Q: What chemical problem does this site pose for a binder?

A: The target, an anti-sigma B factor antagonist from Streptosporangiaceae, presents a mostly helical surface where greasy side chains lie among arginines and small polar groups. A binder has to cover the nonpolar parts without stranding the charged and polar ones. All the structures and binding effects discussed here come from computation, and none is measured.

Q: The target's sequence is: MSTLVHFVTHATGEHAELAVHGEIDASNTALLHDAIQQAVHGGRAVLVIDLTAITYLDSAGINTLFRIHRDLTRTGVELHLVAPVGCCSRYALNLVCAQRLVPIHDSRPELRSLPVARASGAAART

The starting design, a 63-residue minibinder, is: PKSPEEELEEIMEDVLKNIKKNDAKEYGKYVFDGLEDFYVDLKGVSEKDAKEIFDEILKELEQ

A model of the two together, with the target as the first chain:
């Protein structure tokens, strides 16, 4: 049983959320990839990865996030990251200018709190 | 508006500055590979142009 990283998932009506706890390095990037695949399995168009509780994130982890972003973009899933200012994940993301590629938030994005388009049509729920 | 090649060059230059300022060379090559792949695959940068930018950045990183 690995204790370096663990994942907590939530699903709202509008997006999937995945919180990542612990350390990400080359030894466990496959676990991160698998957790993300499970989180998007329900077919939601938005995934939020919450990196607040990351204690270590190296270049292999960053590369994996870029590859995940690419793969999700190809399949129509919009990726958002949560990494508060001052946490180690935000430091690593700033080093690599990830904010130019993917939205990075201080807290879980207000997508859950945004008004869902009026309930007059199914297309308005996306 | 900037071409995707110009965007890639700018982001790689900014990452290089950040890596040098923070003495974080271990982030460099792996991250630059990821950026190259992203721009080639999704933004339409040719492999030739991306390789030229990547090779220039790696030379500067090793200085």
């Amino acid at each position: 049983m690995s204790t370096l990283v663990h994942f907590v998932t939530h699903a709202t009506g509008e997006h999937a959320e995945l919180a990542v706890h612990g350390e990400i390095d080359a030894s466990n990037t496959a676990l991160l990839h698998d957790a993300i695949q499970q989180a998007v399995h329900g077919g939601r168009a938005v995934l939020v990865i919450d990196l607040t509780a990351i204690t270590y994130l190296d270049s292999a982890g960053i590369n994996t996030l870029f590859r995940i972003h690419r793969d999700l973009t190809r399949t129509g899933v919009e990726l958002h990251l949560v990494a508060p200012v001052g946490c180690c994940s935000r430091y690593a993301l700033n080093l690599v200018c990830a904010q130019r590629l993917v939205p990075i938030h201080d807290s879980r994005p207000e997508l859950r709190s945004l008004p869902v388009a009026r309930a007059s049509g199914a297309a308005a729920r996306t | 508006p900037k071409s995707p090649e110009e965007e890639l060059e700018e982001i790689m230059e900014d990452v290089l500055k950040n890596i040098k300022k923070n003495d974080a060379k271990e982030y460099g090559k792996y991250v630059f590979d990821g950026l190259e792949d992203f721009y080639v695959d999704l933004k339409g940068v040719s492999e030739k142009d991306a390789k030229e930018i990547f090779d220039e950045i790696l030379k500067e990183l090793e200085q």

How do they meet?

A: Through two binder helices. The first, carrying I11, D14, V15, N18 and N22, lies along the target's N94 to L101 stretch. The second runs from Y27, by the target's S59 and L95, to L42, by the target's R70, T73 and R74. Each round makes swaps in the binder and compares the result with the reference, the best design so far.

Q: What does F38T/L42Y do?

A: It ranks lower, so the starting design remains the reference. In the second helix, the binder's F38 lies against the target's H69, R70 and L101, whereas threonine only grazes R70. Tyrosine at 42 keeps the target's R70 and R74 but loses T73, and the binder's D41 loses its salt bridge to R74. Removing the large ring at 38 plausibly uncovers nonpolar surface, though either swap could be responsible.

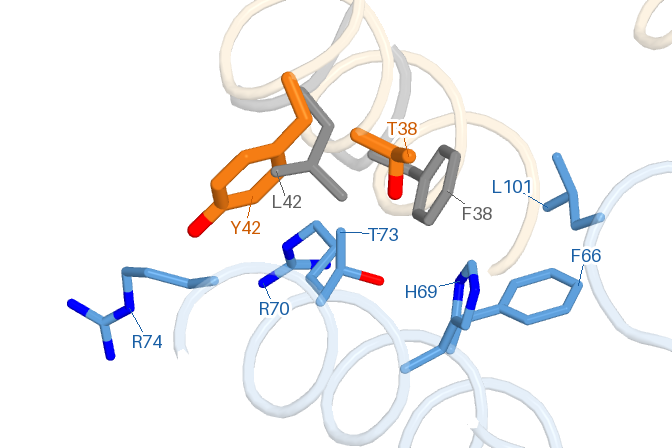
F38T/L42Y near the target's F66, H69, R70, T73, R74 and L101, with old side chains gray, new ones orange and target residues blue. Throughout, dashed lines are the polar contacts of just the one model drawn; the text counts only contacts that most of the models share.

Q: And P1S/I19L?

A: Predicted affinity increases, and this becomes the reference. Binder position 1, in a loop, has no lasting contact with the target either way. In the first helix, leucine at 19 just brushes the target's L95, which isoleucine does not steadily reach. Leucine generally suits helices better, but the contacts explain little, and neither swap can be credited alone.

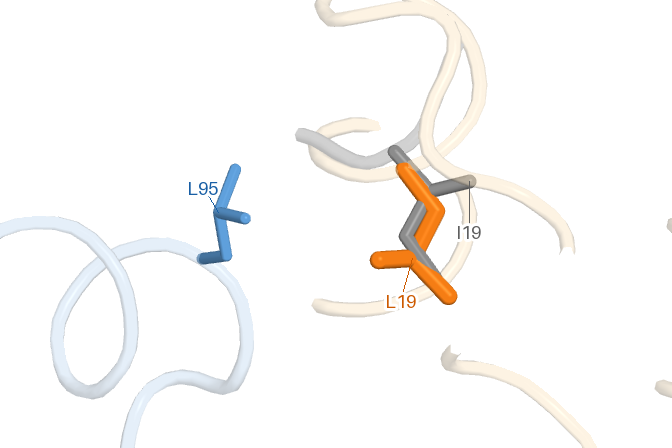
I19L beside the target's L95.

Q: What happens with Y30D?

A: It is predicted to stabilize the complex and is carried forward. The binder's Y30, in the second helix, rests against the target's S59 and N63. Aspartate gives up the side-chain contact with N63 but keeps the backbone hydrogen bond to it, and adds a hydrogen bond to S59. A short acceptor seems to suit this polar spot better than a bulky ring.

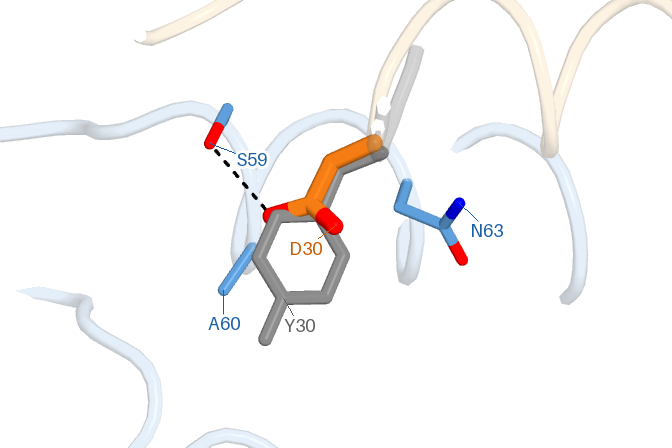
Y30D with the target's S59, A60 and N63.

Q: How about E10D?

A: It is predicted to be harmless but no help, so E10 stays. Both acids, on the binder's first helix, only skim the target's R100. Shortening the side chain keeps the charge and presumably disturbs little.

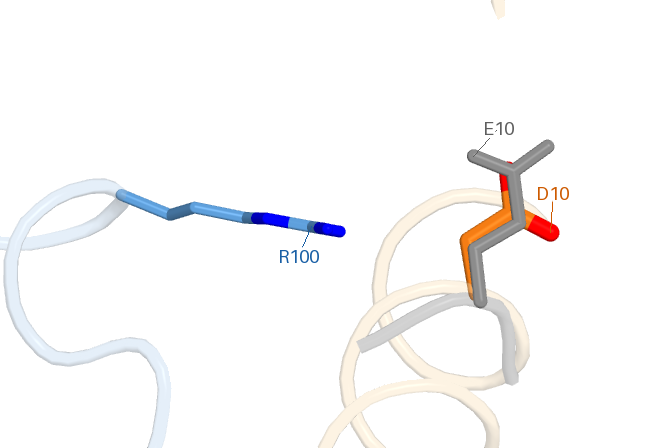
E10D near the target's R100.

Q: What comes of V15A/Y27F?

A: Predicted affinity decreases, and the reference holds. In the first helix, the binder's V15 touches the target's V96 and C97, while alanine reaches only V96. Phenylalanine at 27 lacks tyrosine's hydroxyl, and it loses both the hydrogen bond to the target's L57 backbone and the contact with L95. Both swaps trim the interface, so the cost cannot be assigned to one.

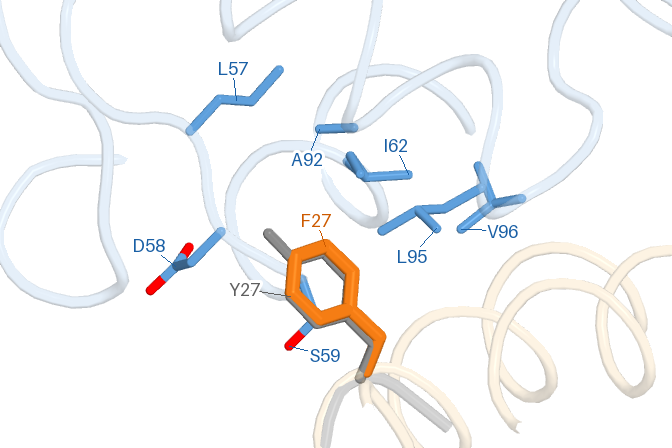
Y27F among the target's L57, D58, S59, A92, L95 and V96.

Q: And Y27R?

A: This is predicted to be harmful and is dropped. Where the binder's tyrosine sits firmly against the target's D58, S59 and L95, arginine makes only glancing contact, and the hydrogen bond to L57 goes. No salt bridge forms with the nearby D58. A flexible, charged chain is probably a poor substitute for a broad ring here.

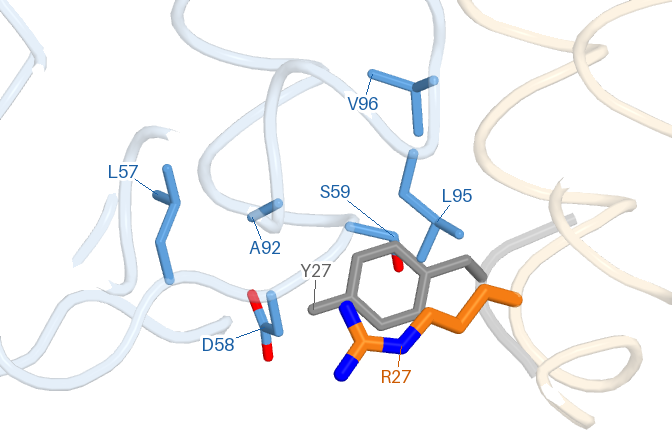
Y27R with the target's L57, D58, S59, A92, L95 and V96.

Q: What about E10W/V15Y?

A: The pair is predicted to destabilize the complex severely, and neither swap is kept. Tryptophan at 10 does lie against the target's R100, but tyrosine at 15 keeps only V96. The target's C97 loses contact with both binder positions 15 and 11, and the binder's N22 loses a hydrogen bond to the target's Y91. A large ring at 15 may crowd the first helix, though that swap is not tested alone.

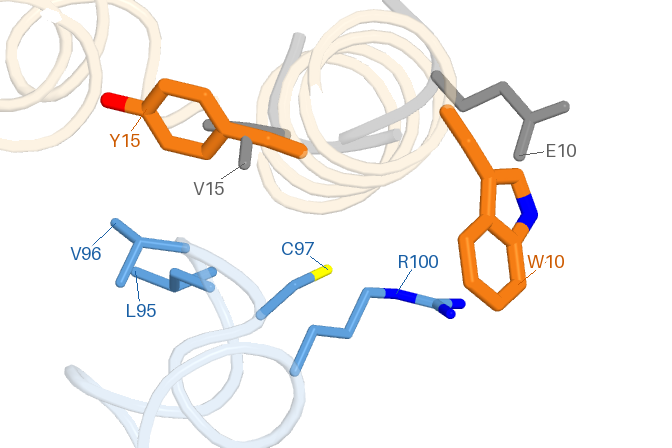
E10W/V15Y by the target's L95, V96, C97 and R100.

Q: How does Y27W fare?

A: It ranks higher and becomes the reference. Tryptophan forfeits the hydrogen bond to the target's L57 backbone, but keeps D58, S59 and L95 and extends to A92 and V96. Covering more of this nonpolar patch apparently outweighs the lost bond.

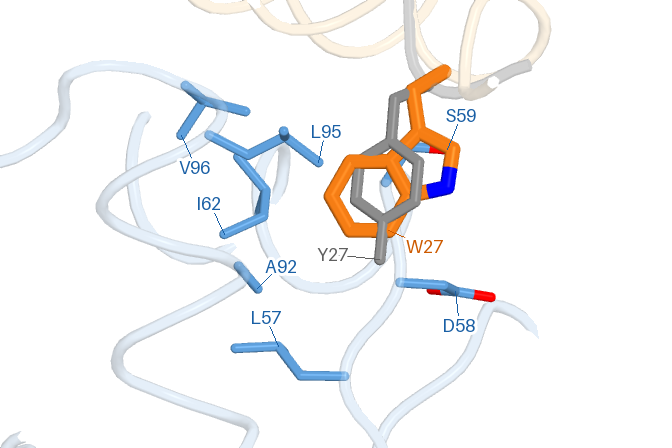
Y27W among the target's L57, D58, S59, A92, L95 and V96.

Q: What does L19H do?

A: Predicted affinity decreases sharply, so L19 stays. Neither residue at 19 touches the target steadily in this comparison. Elsewhere, the binder's W27 loses the target's L95 and gains I62, while the binder's E10 gains a salt bridge to the target's R100. Histidine might unsettle the arrangement of the binder's helices, but direct contacts do not account for so large a drop.

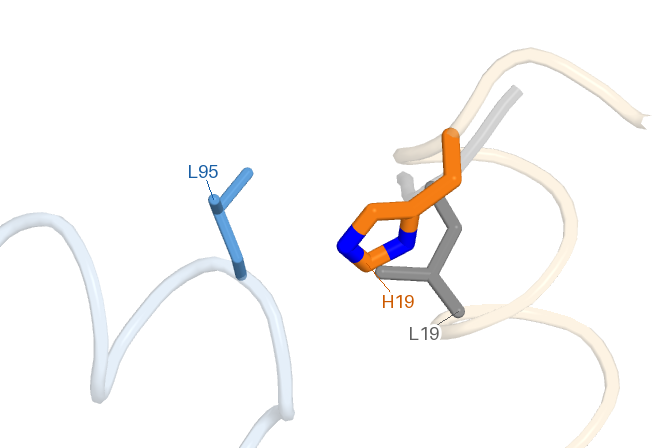
L19H near the target's L95.

Q: And V15K/L19Y?

A: It ranks far lower and is discarded. The prediction cannot place the binder reliably, so there are no new contacts to interpret. Lysine would bring a charge to where the binder's V15 meets the target's V96 and C97, and tyrosine adds bulk one helical turn away. Either could be disruptive.

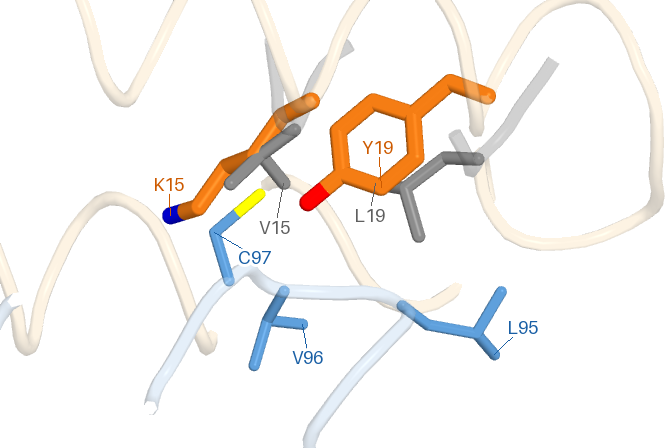
V15K/L19Y with the target's L95, V96 and C97.

Q: What is the result of W27F/D30Y?

A: It is predicted to be very harmful, leaving the reference unchanged. The smaller ring at binder position 27 no longer reaches the target's A92 and V96, and tyrosine at 30 loses the hydrogen bond to the target's S59. This removes what the earlier single swaps at both positions added, although their shares of the loss are unknown.

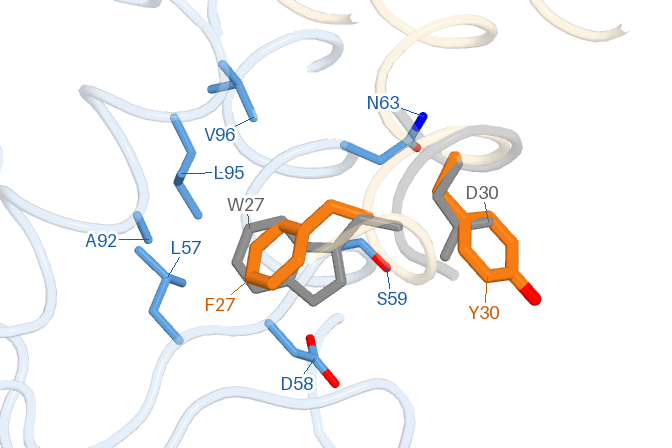
W27F/D30Y beside the target's D58, S59, N63, A92, L95 and V96.

Q: How about D33N/L42M?

A: Predicted affinity is essentially unchanged, and the pair is not adopted. In the second helix, the binder's D33 only brushes the target's N63, and asparagine makes no steady contact. Methionine at 42 meets the target's R70 and T73 just as leucine does. Exchanging similar nonpolar chains and altering a marginal contact seems to matter little.

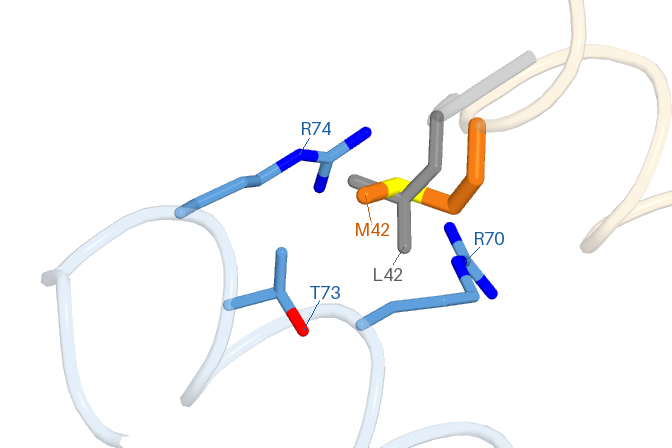
L42M near the target's R70, T73 and R74.

Q: And D37F?

A: It ranks about level with the reference, so D37 stays. This second-helix aspartate only grazes the target's R70, while phenylalanine lies against both R67 and R70. The binder's D33 also gains a hydrogen bond to the target's N63 and a salt bridge to R67. Aromatic rings can pair well with arginine, but losing a complementary charge may offset that. Added contact need not improve a ranking.

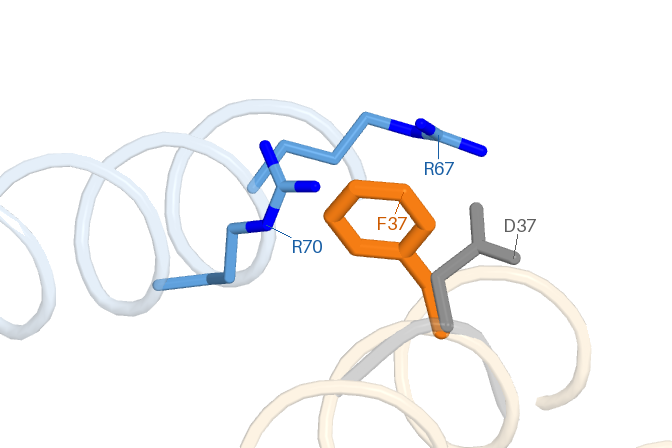
D37F with the target's R67 and R70.

Q: What happens with L35M/L42N?

A: The pair is predicted to be helpful and becomes the reference. In the second helix, the binder's L35 touches the target's F66, and the longer methionine reaches L101 as well. Asparagine at 42 keeps the target's T73 and releases R70. The binder's F38 gains T73 and its E10 forms a salt bridge with the target's R100, though a little first-helix packing is lost. Fuller nonpolar coverage at 35 and a polar residue near the arginines are both plausible causes, and neither is isolated.

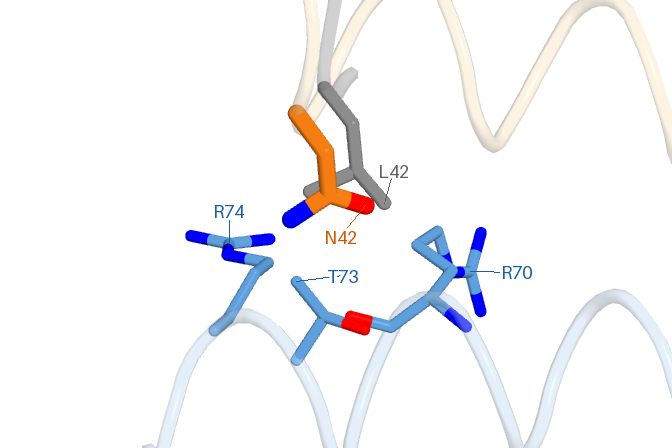
L42N beside the target's R70, T73 and R74.

Q: What about E10R/N18V?

A: It is predicted to destabilize the complex and is set aside. Arginine at 10 replaces the salt bridge to the target's R100 with a faint contact between like charges. Valine at 18, also in the first helix, still touches the target's L95 but cannot make asparagine's hydrogen bond to its backbone. The binder's F38 and Y39 also lose the target's L101. Either missing polar interaction could contribute.

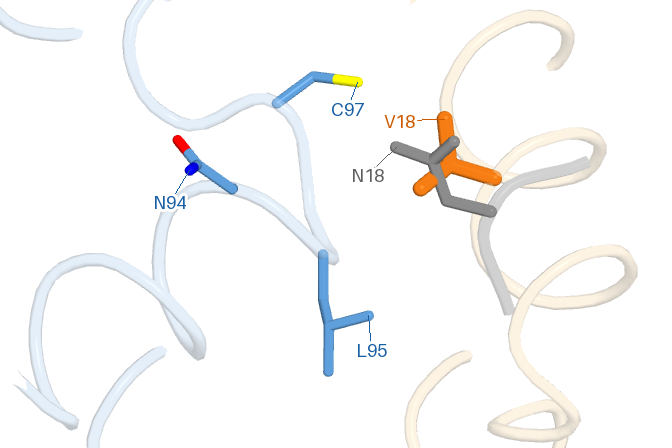
N18V by the target's N94, L95 and C97.

Q: And Y39R?

A: It ranks much lower, so Y39 stays. This second-helix tyrosine rests on the target's L101, whereas arginine finds no stable contact and the binder shifts position. The binder's E10 loses its salt bridge to the target's R100, and its F38 loses the target's T73. The ring may help seat the whole binder, a job that a positive side chain facing leucine is unlikely to do.

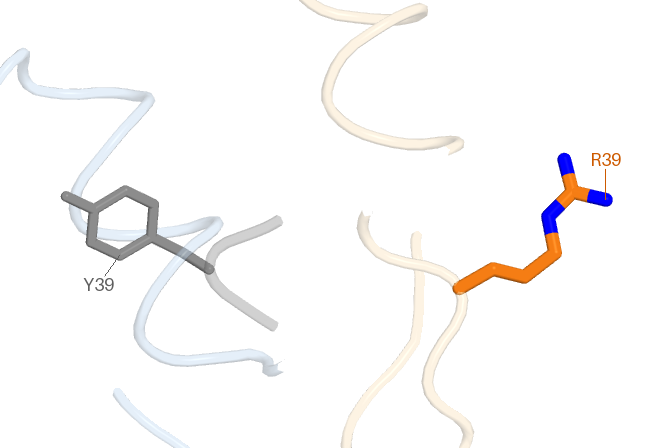
Y39R, with the old binder laid onto the new pose and no target residue close enough to be drawn.

Q: Which design is best overall?

A: The one carrying P1S/I19L/Y27W/Y30D/L35M/L42N. It ranks far higher than the start, and its interface is predicted with confidence.

Its sequence is: SKSPEEELEEIMEDVLKNLKKNDAKEWGKDVFDGMEDFYVDNKGVSEKDAKEIFDEILKELEQ

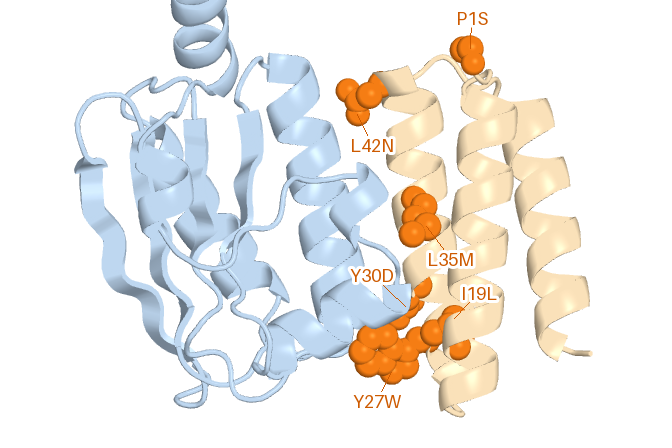
The whole final complex, with the target pale blue, the binder pale orange and side chains that differ from the start as orange spheres.

Q: What does this target want from a binder?

A: The predictions favor nonpolar coverage edged with well-placed polar groups. On the second helix, they favor a broad ring at 27, with tryptophan spanning the target's A92, L95 and V96, and a short acceptor at 30 for the target's S59. The ring at 39 covers the target's L101, as do F38 and M35, whose support comes only from paired swaps.

On the first helix, they favor leucine at 19 and, less certainly, a compact nonpolar residue at 15 against the target's V96 and C97, with asparagine at 18 bonding to the target's L95 backbone. In the final model, the binder's acids at 10, 14, 37 and 41 pair with the target's R100, R70 and R74. Binder positions 33, 37 and 42 appear to allow some variety.

The predictions argue against arginine at 27 or 39 and histidine at 19. On the evidence of paired swaps, they also discourage bulk or charge at 15, a smaller side chain at 38, and a positive charge facing the target's R100.